Q: The target is a DUF1508 domain-containing protein from Variovorax.

Target sequence: MKYVVIPLRGGRWVWELRDAEGVAVCGSTSNFATRDAALQAIHAVRALTQRAKIFDPLGNVLEVGTTERATPNASNSKPS

Starting antibody Fv, with heavy (HC) and light (LC) chains each numbered sequentially: VH: EVQLVESGGGLVQPGGSLRLSCAASGYTADDYQIHWVRQAPGKGLEWVGMILADEGIIRFNPNFKDRFTISADTSKNTAYLQMNSLRAEDTAVYYCATLDEAIGFFAYWGQGTLVTVSS VL: DIQMTQSPSSLSASVGDRVTITCKSSQSLYIFKFLGDKLAWYQQKPGKAPKLLIYWGDYLESGVPSRFSGSGSGTDFTLTISSLQPEDFATYYCQQSLISPRTFGQGTKVEIK

Modelled complex:
Amino acid sequence: MKYVVIPLRGGRWVWELRDAEGVAVCGSTSNFATRDAALQAIHAVRALTQRAKIFDPLGNVLEVGTTERATPNASNSKPS
Amino acid sequence: EVQLVESGGGLVQPGGSLRLSCAASGYTADDYQIHWVRQAPGKGLEWVGMILADEGIIRFNPNFKDRFTISADTSKNTAYLQMNSLRAEDTAVYYCATLDEAIGFFAYWGQGTLVTVSS
Amino acid sequence: DIQMTQSPSSLSASVGDRVTITCKSSQSLYIFKFLGDKLAWYQQKPGKAPKLLIYWGDYLESGVPSRFSGSGSGTDFTLTISSLQPEDFATYYCQQSLISPRTFGQGTKVEIK
């Protein structure tokens, strides 16, 4: 997977996360005035996603986040 | 600038095998992503599959997975399409292509190599 | 898979004509607010590889003449050549990049009348 910083018309920037095939998985909901601002937004997403919990539509926790860095068998704490 | 050159096409009998090569220049091995796209005579374009060589990730159009394999030699900046159990309907020009990283579409193509499967 | 259907399959036109080619996808190609739809147009001349003309529905690739334009969104897209030139007689393909496998339209051949 890779993050890509992308210039738009008018000198604005966005980012996408793409899979190995180059197909977009997710992307920024905002645009940015500079490439560096888009890059910093990517860093913020990378820092936050490990800790994010997963909820069902009723607001119950399905999975808790993790603070562990990449390991060969990176597993999240499961709700129970 | 990214440049791609295919080779290895030719005439082969049904049931035979052939290996195509795609030599790439103008980018590093860690950005080495090569797609194969084919075009039967007088027909449209069909995506075959791809390799991301530095991570060893391979993806196929489901129509080709059983008979074709994709590999790469990163020391040579070359990707390979191994085609086995060839059929007449595999007759096509085979292109390699790569995405422009910002655009995410095939901006760079080789000239193509013709594979003819005939008795 | 997303099916891409082009219309017409072929057309004949004279130099100077305005030409339109349509492409319909079996599902919406829109996904991100600030990028266009995941749709490209390619030109292919006989014996040559396809050439990228338009990406994200309406962005013009560098070096492509301004007589080419893309329009439409969601499932319905149009390639327009505002004043056909002799070098524009070719086959044109749309292609989606939203979902694997990447799929192409069947092509539209533009011939000289």

A: All structures and binding outcomes here are predicted from modelled complexes, not measured.

Q: What does HC Ala102Ile + LC Ile31Leu do?

A: The modelled interaction gets stronger, making this variant the incumbent. In CDR-H3, Ile102 keeps alanine's backbone hydrogen bond to target Arg18 and adds hydrophobic packing against target Ile6. In CDR-L1, Leu31 grazes target Ala24, where isoleucine had no steady contact. Either could contribute.

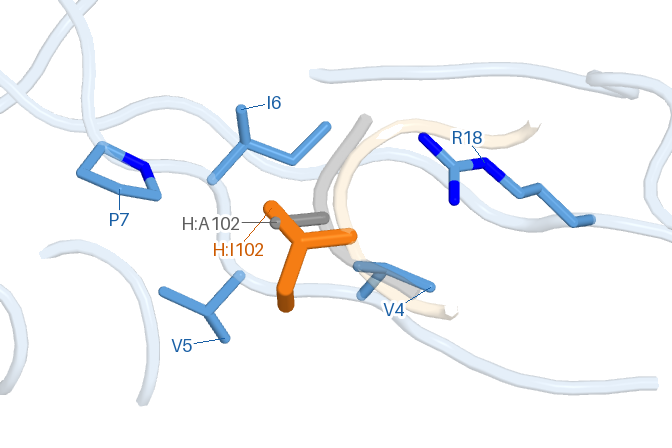
HC Ala102Ile near target Ile6 and Arg18, with the old side chain gray, the new one orange and target residues blue. Each close-up shows one of several predicted models, with close polar atoms joined by dashes; the text counts only contacts that most of the models share.

Q: And LC Asp58Val + Leu98Thr + Ser100Asp?

A: It comes out far behind in the prediction, with no reliable placement on the target. In the incumbent, Asp58 forms a salt bridge with target Arg9, Leu98 brushes target Val23, and Ser100 hydrogen-bonds to target Glu21. Valine cannot pair charges, and Asp100 would put one acid beside another, so both are plausible culprits.

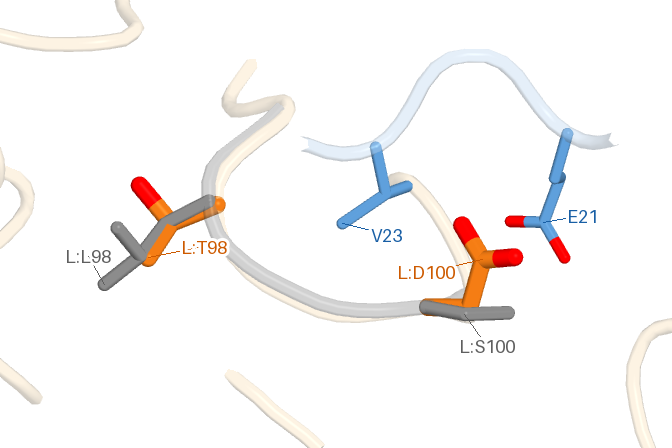
LC Ser100Asp and Leu98Thr near target Glu21 and Val23, with the variant overlaid on the earlier pose.

Q: How does HC Ile103Leu + LC Phe34Leu fare?

A: It is predicted to bind more weakly. HC 103 only skims target Arg18 with either side chain. LC Phe34 lies against the target's Thr29, Ser30 and Asn31 loop, whereas leucine makes just glancing contact with target Leu8, Val14 and Ser28. That lost packing may be the cost.

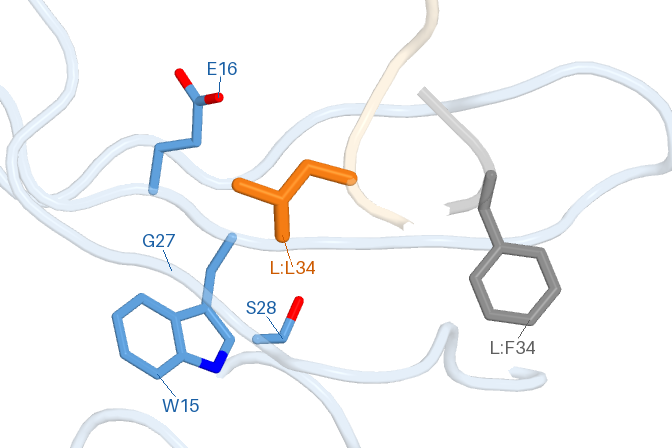
LC Phe34Leu near target Trp15, Glu16, Gly27 and Ser28, with the old binder overlaid on the new pose.

Q: What about LC Phe34Ile + Arg102Thr?

A: This variant is inferior by the score. Ile34 shifts to target Val14, Ser28 and Thr29, and LC Phe32 loses target Cys26. In CDR-L3, Arg102 hydrogen-bonds to the backbone of target Glu21 and Gly22, while the much shorter threonine hardly reaches Glu21. New packing of HC Met50 on target Ala20 apparently cannot compensate.

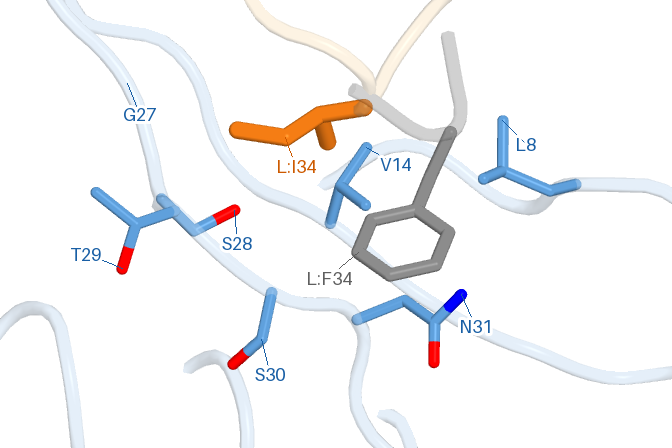
LC Phe34Ile near target Val14, Ser28 and Thr29.

Q: Take HC His35Phe + LC Phe34Tyr + LC Arg102Ile.

A: The modelled interaction gets weaker. HC Phe35 sits closer against target Glu21 than histidine did, and HC Gln33 and Glu55 gain hydrogen bonds to the target backbone. However, LC Tyr34 gives up target Thr29, and the nonpolar LC Ile102 cannot make arginine's hydrogen bonds. Losing the arginine is a likely liability.

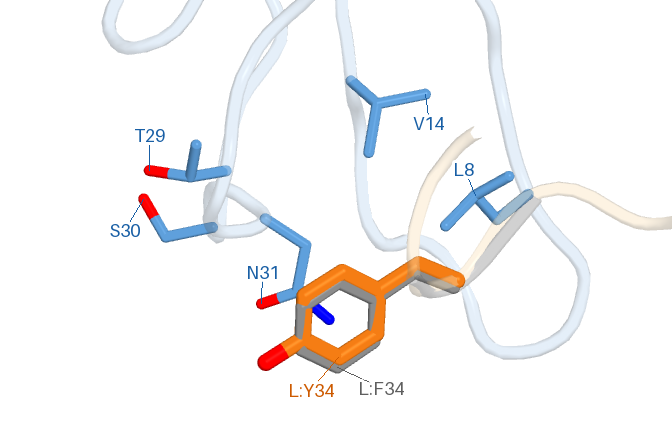
LC Phe34Tyr near target Thr29, Ser30 and Asn31.

Q: Does HC Gln33Asn + Ile103Leu make a difference?

A: The prediction is essentially unchanged, and the incumbent stays. Neither amide at HC 33 holds a steady contact, and Leu103 skims target Arg18 as isoleucine does. Since Ile103Leu seems harmless here, LC Phe34Leu probably caused the setback when those two were paired.

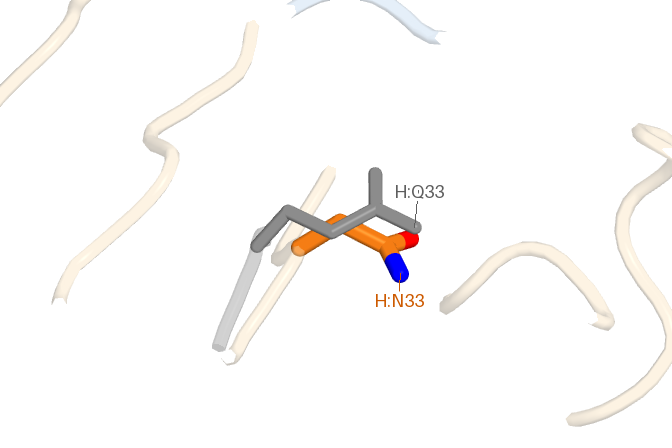
HC Gln33Asn, with no target residue close enough to draw.

Q: What happens with HC Met50His + LC Leu35Tyr?

A: It falls behind in the prediction. His50 keeps methionine's contact with target Glu21 and adds a hydrogen bond to the target Ala20 backbone. Tyr35 trades leucine's packing on target Ile6 and Glu16 for Leu8 and Val14, plus a hydrogen bond to Glu16. HC Arg59 and LC Arg102 also gain salt bridges to target Glu21. These apparent gains leave the result unexplained.

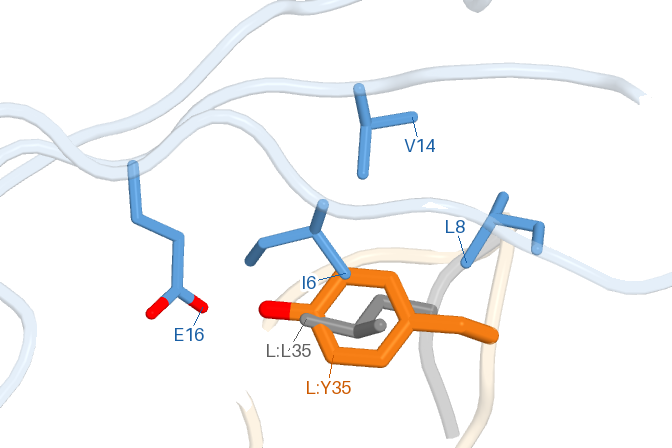
LC Leu35Tyr near target Ile6, Leu8, Val14 and Glu16.

Q: And HC Leu52Asn + Ile57Val, in CDR-H2?

A: The variant is predicted to bind more tightly and becomes the incumbent. Both positions still rest against target Ala20, and asparagine adds a hydrogen bond to its backbone, which leucine's side chain cannot offer. HC Gln33 and Glu55 gain hydrogen bonds to the backbone of target Ala20 and Met1, respectively. The smaller residues may let this region settle better.

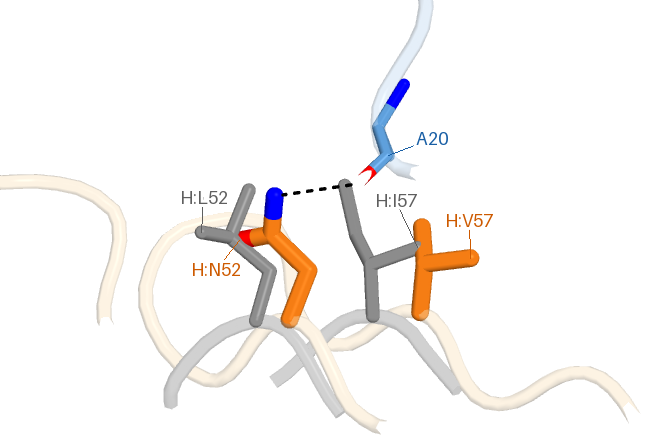
HC Leu52Asn and Ile57Val beside target Ala20.

Q: How about HC Ile102Pro + LC Phe34Val + LC Asp58Ser?

A: The modelled interaction gets much weaker. HC Pro102 keeps the backbone bond to target Arg18 but moves from target Ile6 to Pro7. LC Val34 meets target Val14 and Ser30, leaving Thr29 and Asn31. LC Ser58 loses both the salt bridge and the backbone bond with target Arg9, and LC Tyr59 loses its hydrogen bond there too. Both large setbacks so far remove Asp58, which suggests it matters, although neither isolates it.

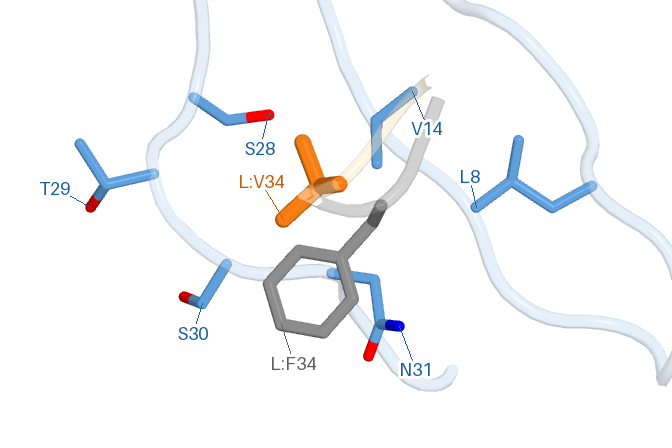
LC Phe34Val near target Val14 and Ser30.

Q: What comes of HC Thr28Ser + LC Tyr30Arg?

A: It is level with the incumbent by the score and is not kept. Neither position steadily touches the target before or after, so even the added charge has no evident partner.

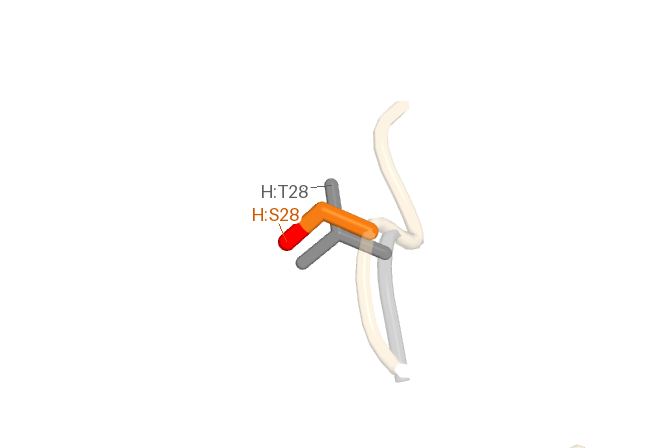
HC Thr28Ser, with no target residue within drawing range.

Q: Consider HC Leu99Phe + HC Gly104Thr + LC Phe34Tyr.

A: Weaker binding is predicted. HC Phe99 merely brushes target Glu21 and Gly22, as leucine does, while HC Thr104 fills space against target Arg18. LC Tyr34 exchanges target Thr29 for Val14. Elsewhere, LC Tyr59 and Arg102 lose backbone hydrogen bonds with target Arg9 and Gly22, which may outweigh the added packing.

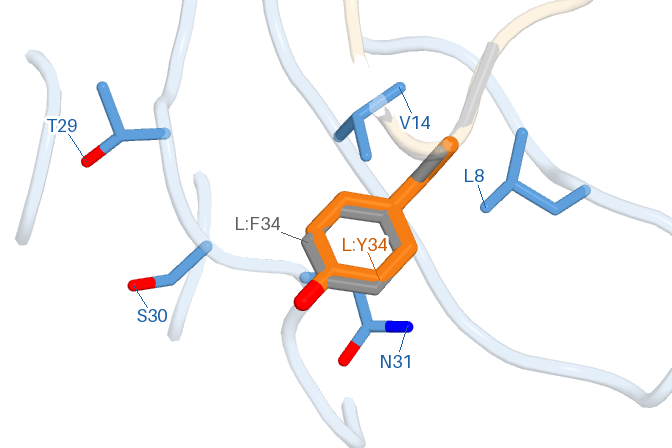
LC Phe34Tyr near target Val14, Ser30 and Asn31.

Q: And HC Ala53Pro + LC Phe34Ala + LC Gly36Pro?

A: This one comes out ahead in the prediction and takes over as incumbent. HC 53 stays off the target. LC Ala34 retains only target Ser30, while LC Pro36 lightly meets target Ile6, Leu8, Val14 and Glu16. CDR-L1 rearranges its contacts: Leu31 settles on target Ala24, Leu35 gains Val14, and Phe32 leaves Glu16 and Cys26 for Thr29. Proline restricts the backbone and may favor a better-fitting loop. No mutation can be credited alone, but the ring at LC 34 is dispensable in this setting.

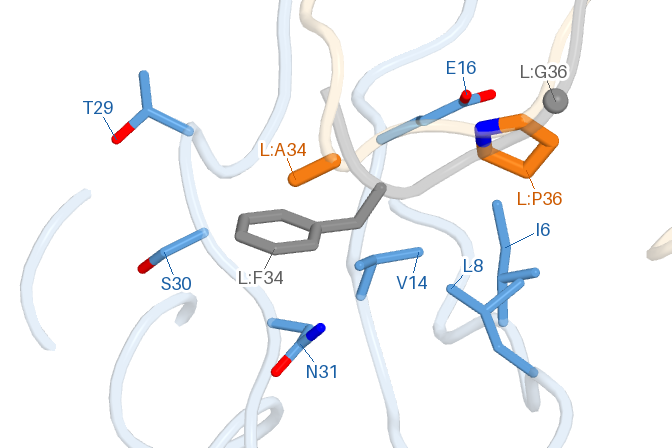
LC Phe34Ala and Gly36Pro near target Ile6, Leu8, Val14, Glu16 and Ser30.

Q: What does HC Asp31Glu + LC Pro36Tyr do?

A: It is inferior by the score. Glu31 loosens aspartate's contact with target Lys2. Tyr36 presses on target Leu8 and Val14 and hydrogen-bonds to Glu16, but LC Leu31, Phe32 and Ala34 lose target Ala24, Thr29 and Ser30, respectively. A bulky ring in place of proline may displace the rest of the loop.

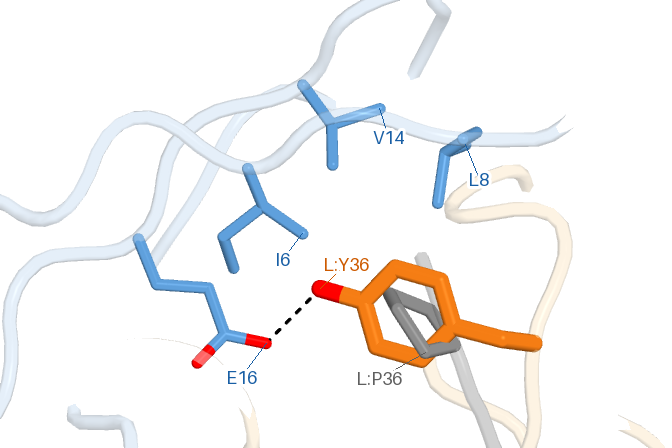
LC Pro36Tyr near target Leu8, Val14 and Glu16.

Q: How does HC Asp30Leu + LC Phe32Leu compare?

A: Predicted binding hardly moves, so the incumbent stands. HC 30 has no steady target contact either way. LC Leu32 keeps target Thr29 but drops Gly27, while LC Leu31 picks up target Cys26, perhaps an even trade.

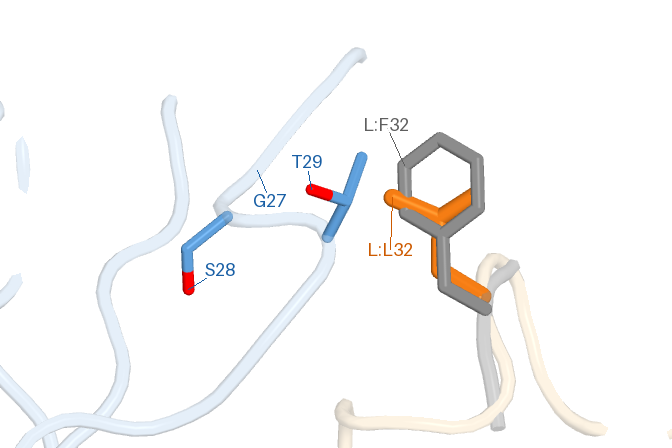
LC Phe32Leu near target Gly27, Ser28 and Thr29.

Q: And LC Phe32Leu + Asp37Ile?

A: The modelled interaction strengthens, and both mutations join the incumbent. Leu32 and Leu31 behave as in the previous variant. LC Ala34 gains target Thr29 and LC Arg102 bonds to the target Gly22 backbone, though LC Tyr59 leaves target Leu8. The comparison points to Asp37Ile, yet neither residue at 37 steadily touches the target. Any benefit is probably indirect, perhaps through loop shape.

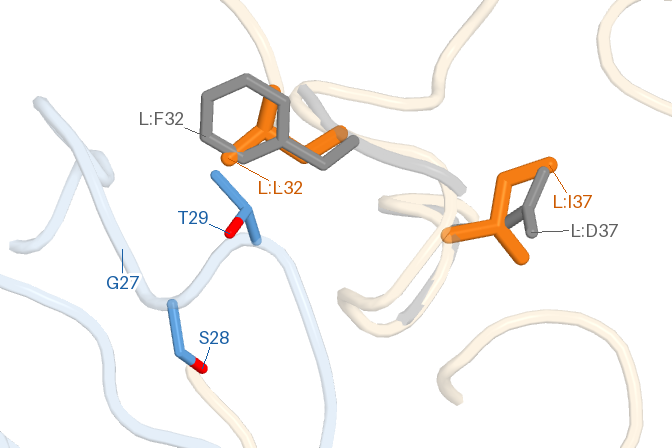
LC Phe32Leu and Asp37Ile, with target Gly27, Ser28 and Thr29.

Q: What about HC Asn52Asp + Gly104Thr?

A: The prediction is about even, and neither mutation is kept. Asp52 loses asparagine's hydrogen bond and most of its contact with target Ala20, and LC Arg102 loses its bond to target Gly22. Thr104 again rests against target Arg18, possibly offsetting those losses.

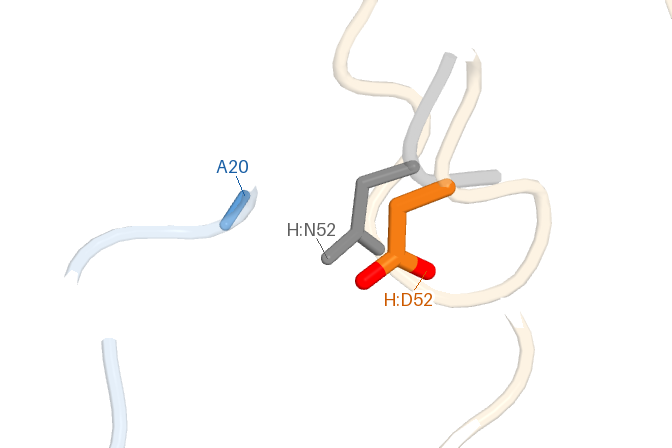
HC Asn52Asp beside target Ala20.

Q: Does HC Gln33Ala + Ile102Gln change anything?

A: It ties by the score, leaving the incumbent in place. Gln33 only grazes target Ala20, Glu21 and Gly22, so alanine has little to lose. Gln102 preserves the backbone bond to target Arg18 and adds contact with target Pro7. That bond has survived every side chain tried there.

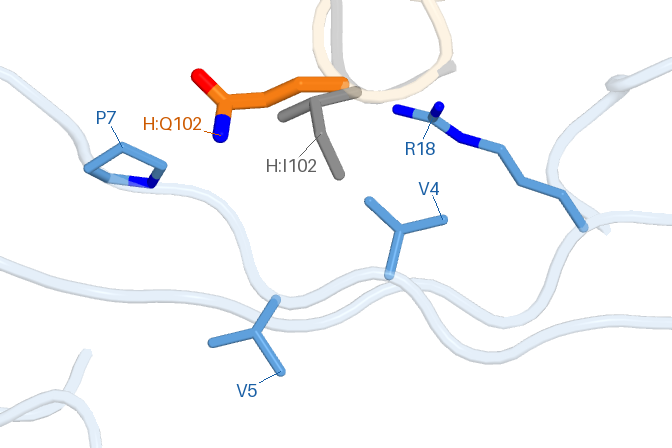
HC Ile102Gln near target Pro7 and Arg18.

Q: And HC Asn52Phe + Gly104Ala?

A: The modelled interaction holds steady, and the incumbent remains. Phe52 covers target Ala20 without a hydrogen bond, so that bond appears optional. Ala104 reaches target Arg18 and Gly22 only faintly. HC His35 gains target Glu21, HC Glu55 leaves target Ala20, and LC Lys38 no longer sits near the like charge of target Arg18, with no clear net effect.

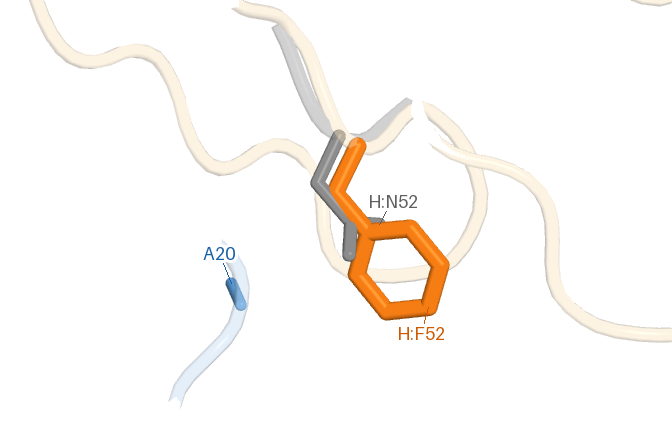
HC Asn52Phe beside target Ala20.

Q: Which design is best overall?

A: The one carrying HC Leu52Asn + Ala53Pro + Ile57Val + Ala102Ile and LC Ile31Leu + Phe32Leu + Phe34Ala + Gly36Pro + Asp37Ile. It comes out far ahead of the start in the prediction, with a confidently modelled interface.

Final sequence: VH: EVQLVESGGGLVQPGGSLRLSCAASGYTADDYQIHWVRQAPGKGLEWVGMINPDEGVIRFNPNFKDRFTISADTSKNTAYLQMNSLRAEDTAVYYCATLDEIIGFFAYWGQGTLVTVSS VL: DIQMTQSPSSLSASVGDRVTITCKSSQSLYLLKALPIKLAWYQQKPGKAPKLLIYWGDYLESGVPSRFSGSGSGTDFTLTISSLQPEDFATYYCQQSLISPRTFGQGTKVEIK

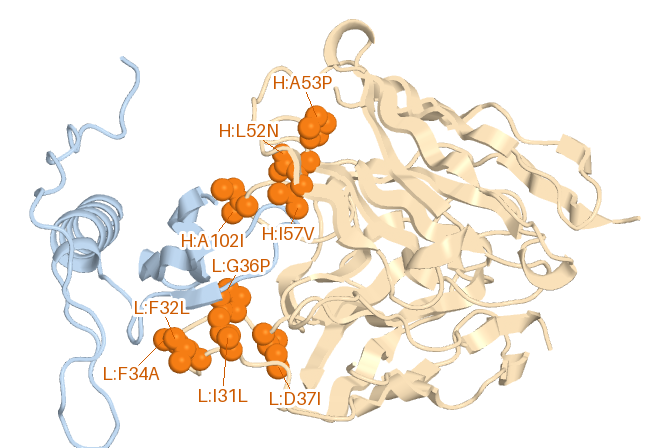
The whole final complex, with the target pale blue, the binder pale orange and side chains that differ from the start as orange spheres.

Q: What does this target want from a binder?

A: The predictions favor complementary polar anchors. Target Arg9 takes an acid at LC 58, supported by LC Tyr59. The acidic target loop from Asp19 to Gly22 takes positive charges and hydrogen-bond donors: HC Arg59, LC Arg102 and LC Ser100. HC Glu101 pairs with target Lys2, and LC Lys38 with target Glu16, although those two binder positions were never varied.

Between the anchors, the models favor compact packing. HC Asn52 and Val57 flank target Ala20, with some freedom at 52, and HC 102 holds target Arg18 through a backbone bond. In CDR-L1, leucines at 31, 32 and 35, with Ala34 and Pro36, fit the target's strands and its Thr29 and Ser30 loop, with Ile37 possibly helping indirectly.

The predictions argue against removing LC Asp58 or Arg102, placing an acid beside target Glu21, or putting tyrosine at LC 34, 35 or 36. Each was tried only alongside other mutations, so these cautions are inferences. Extra contacts alone do not ensure tighter predicted binding.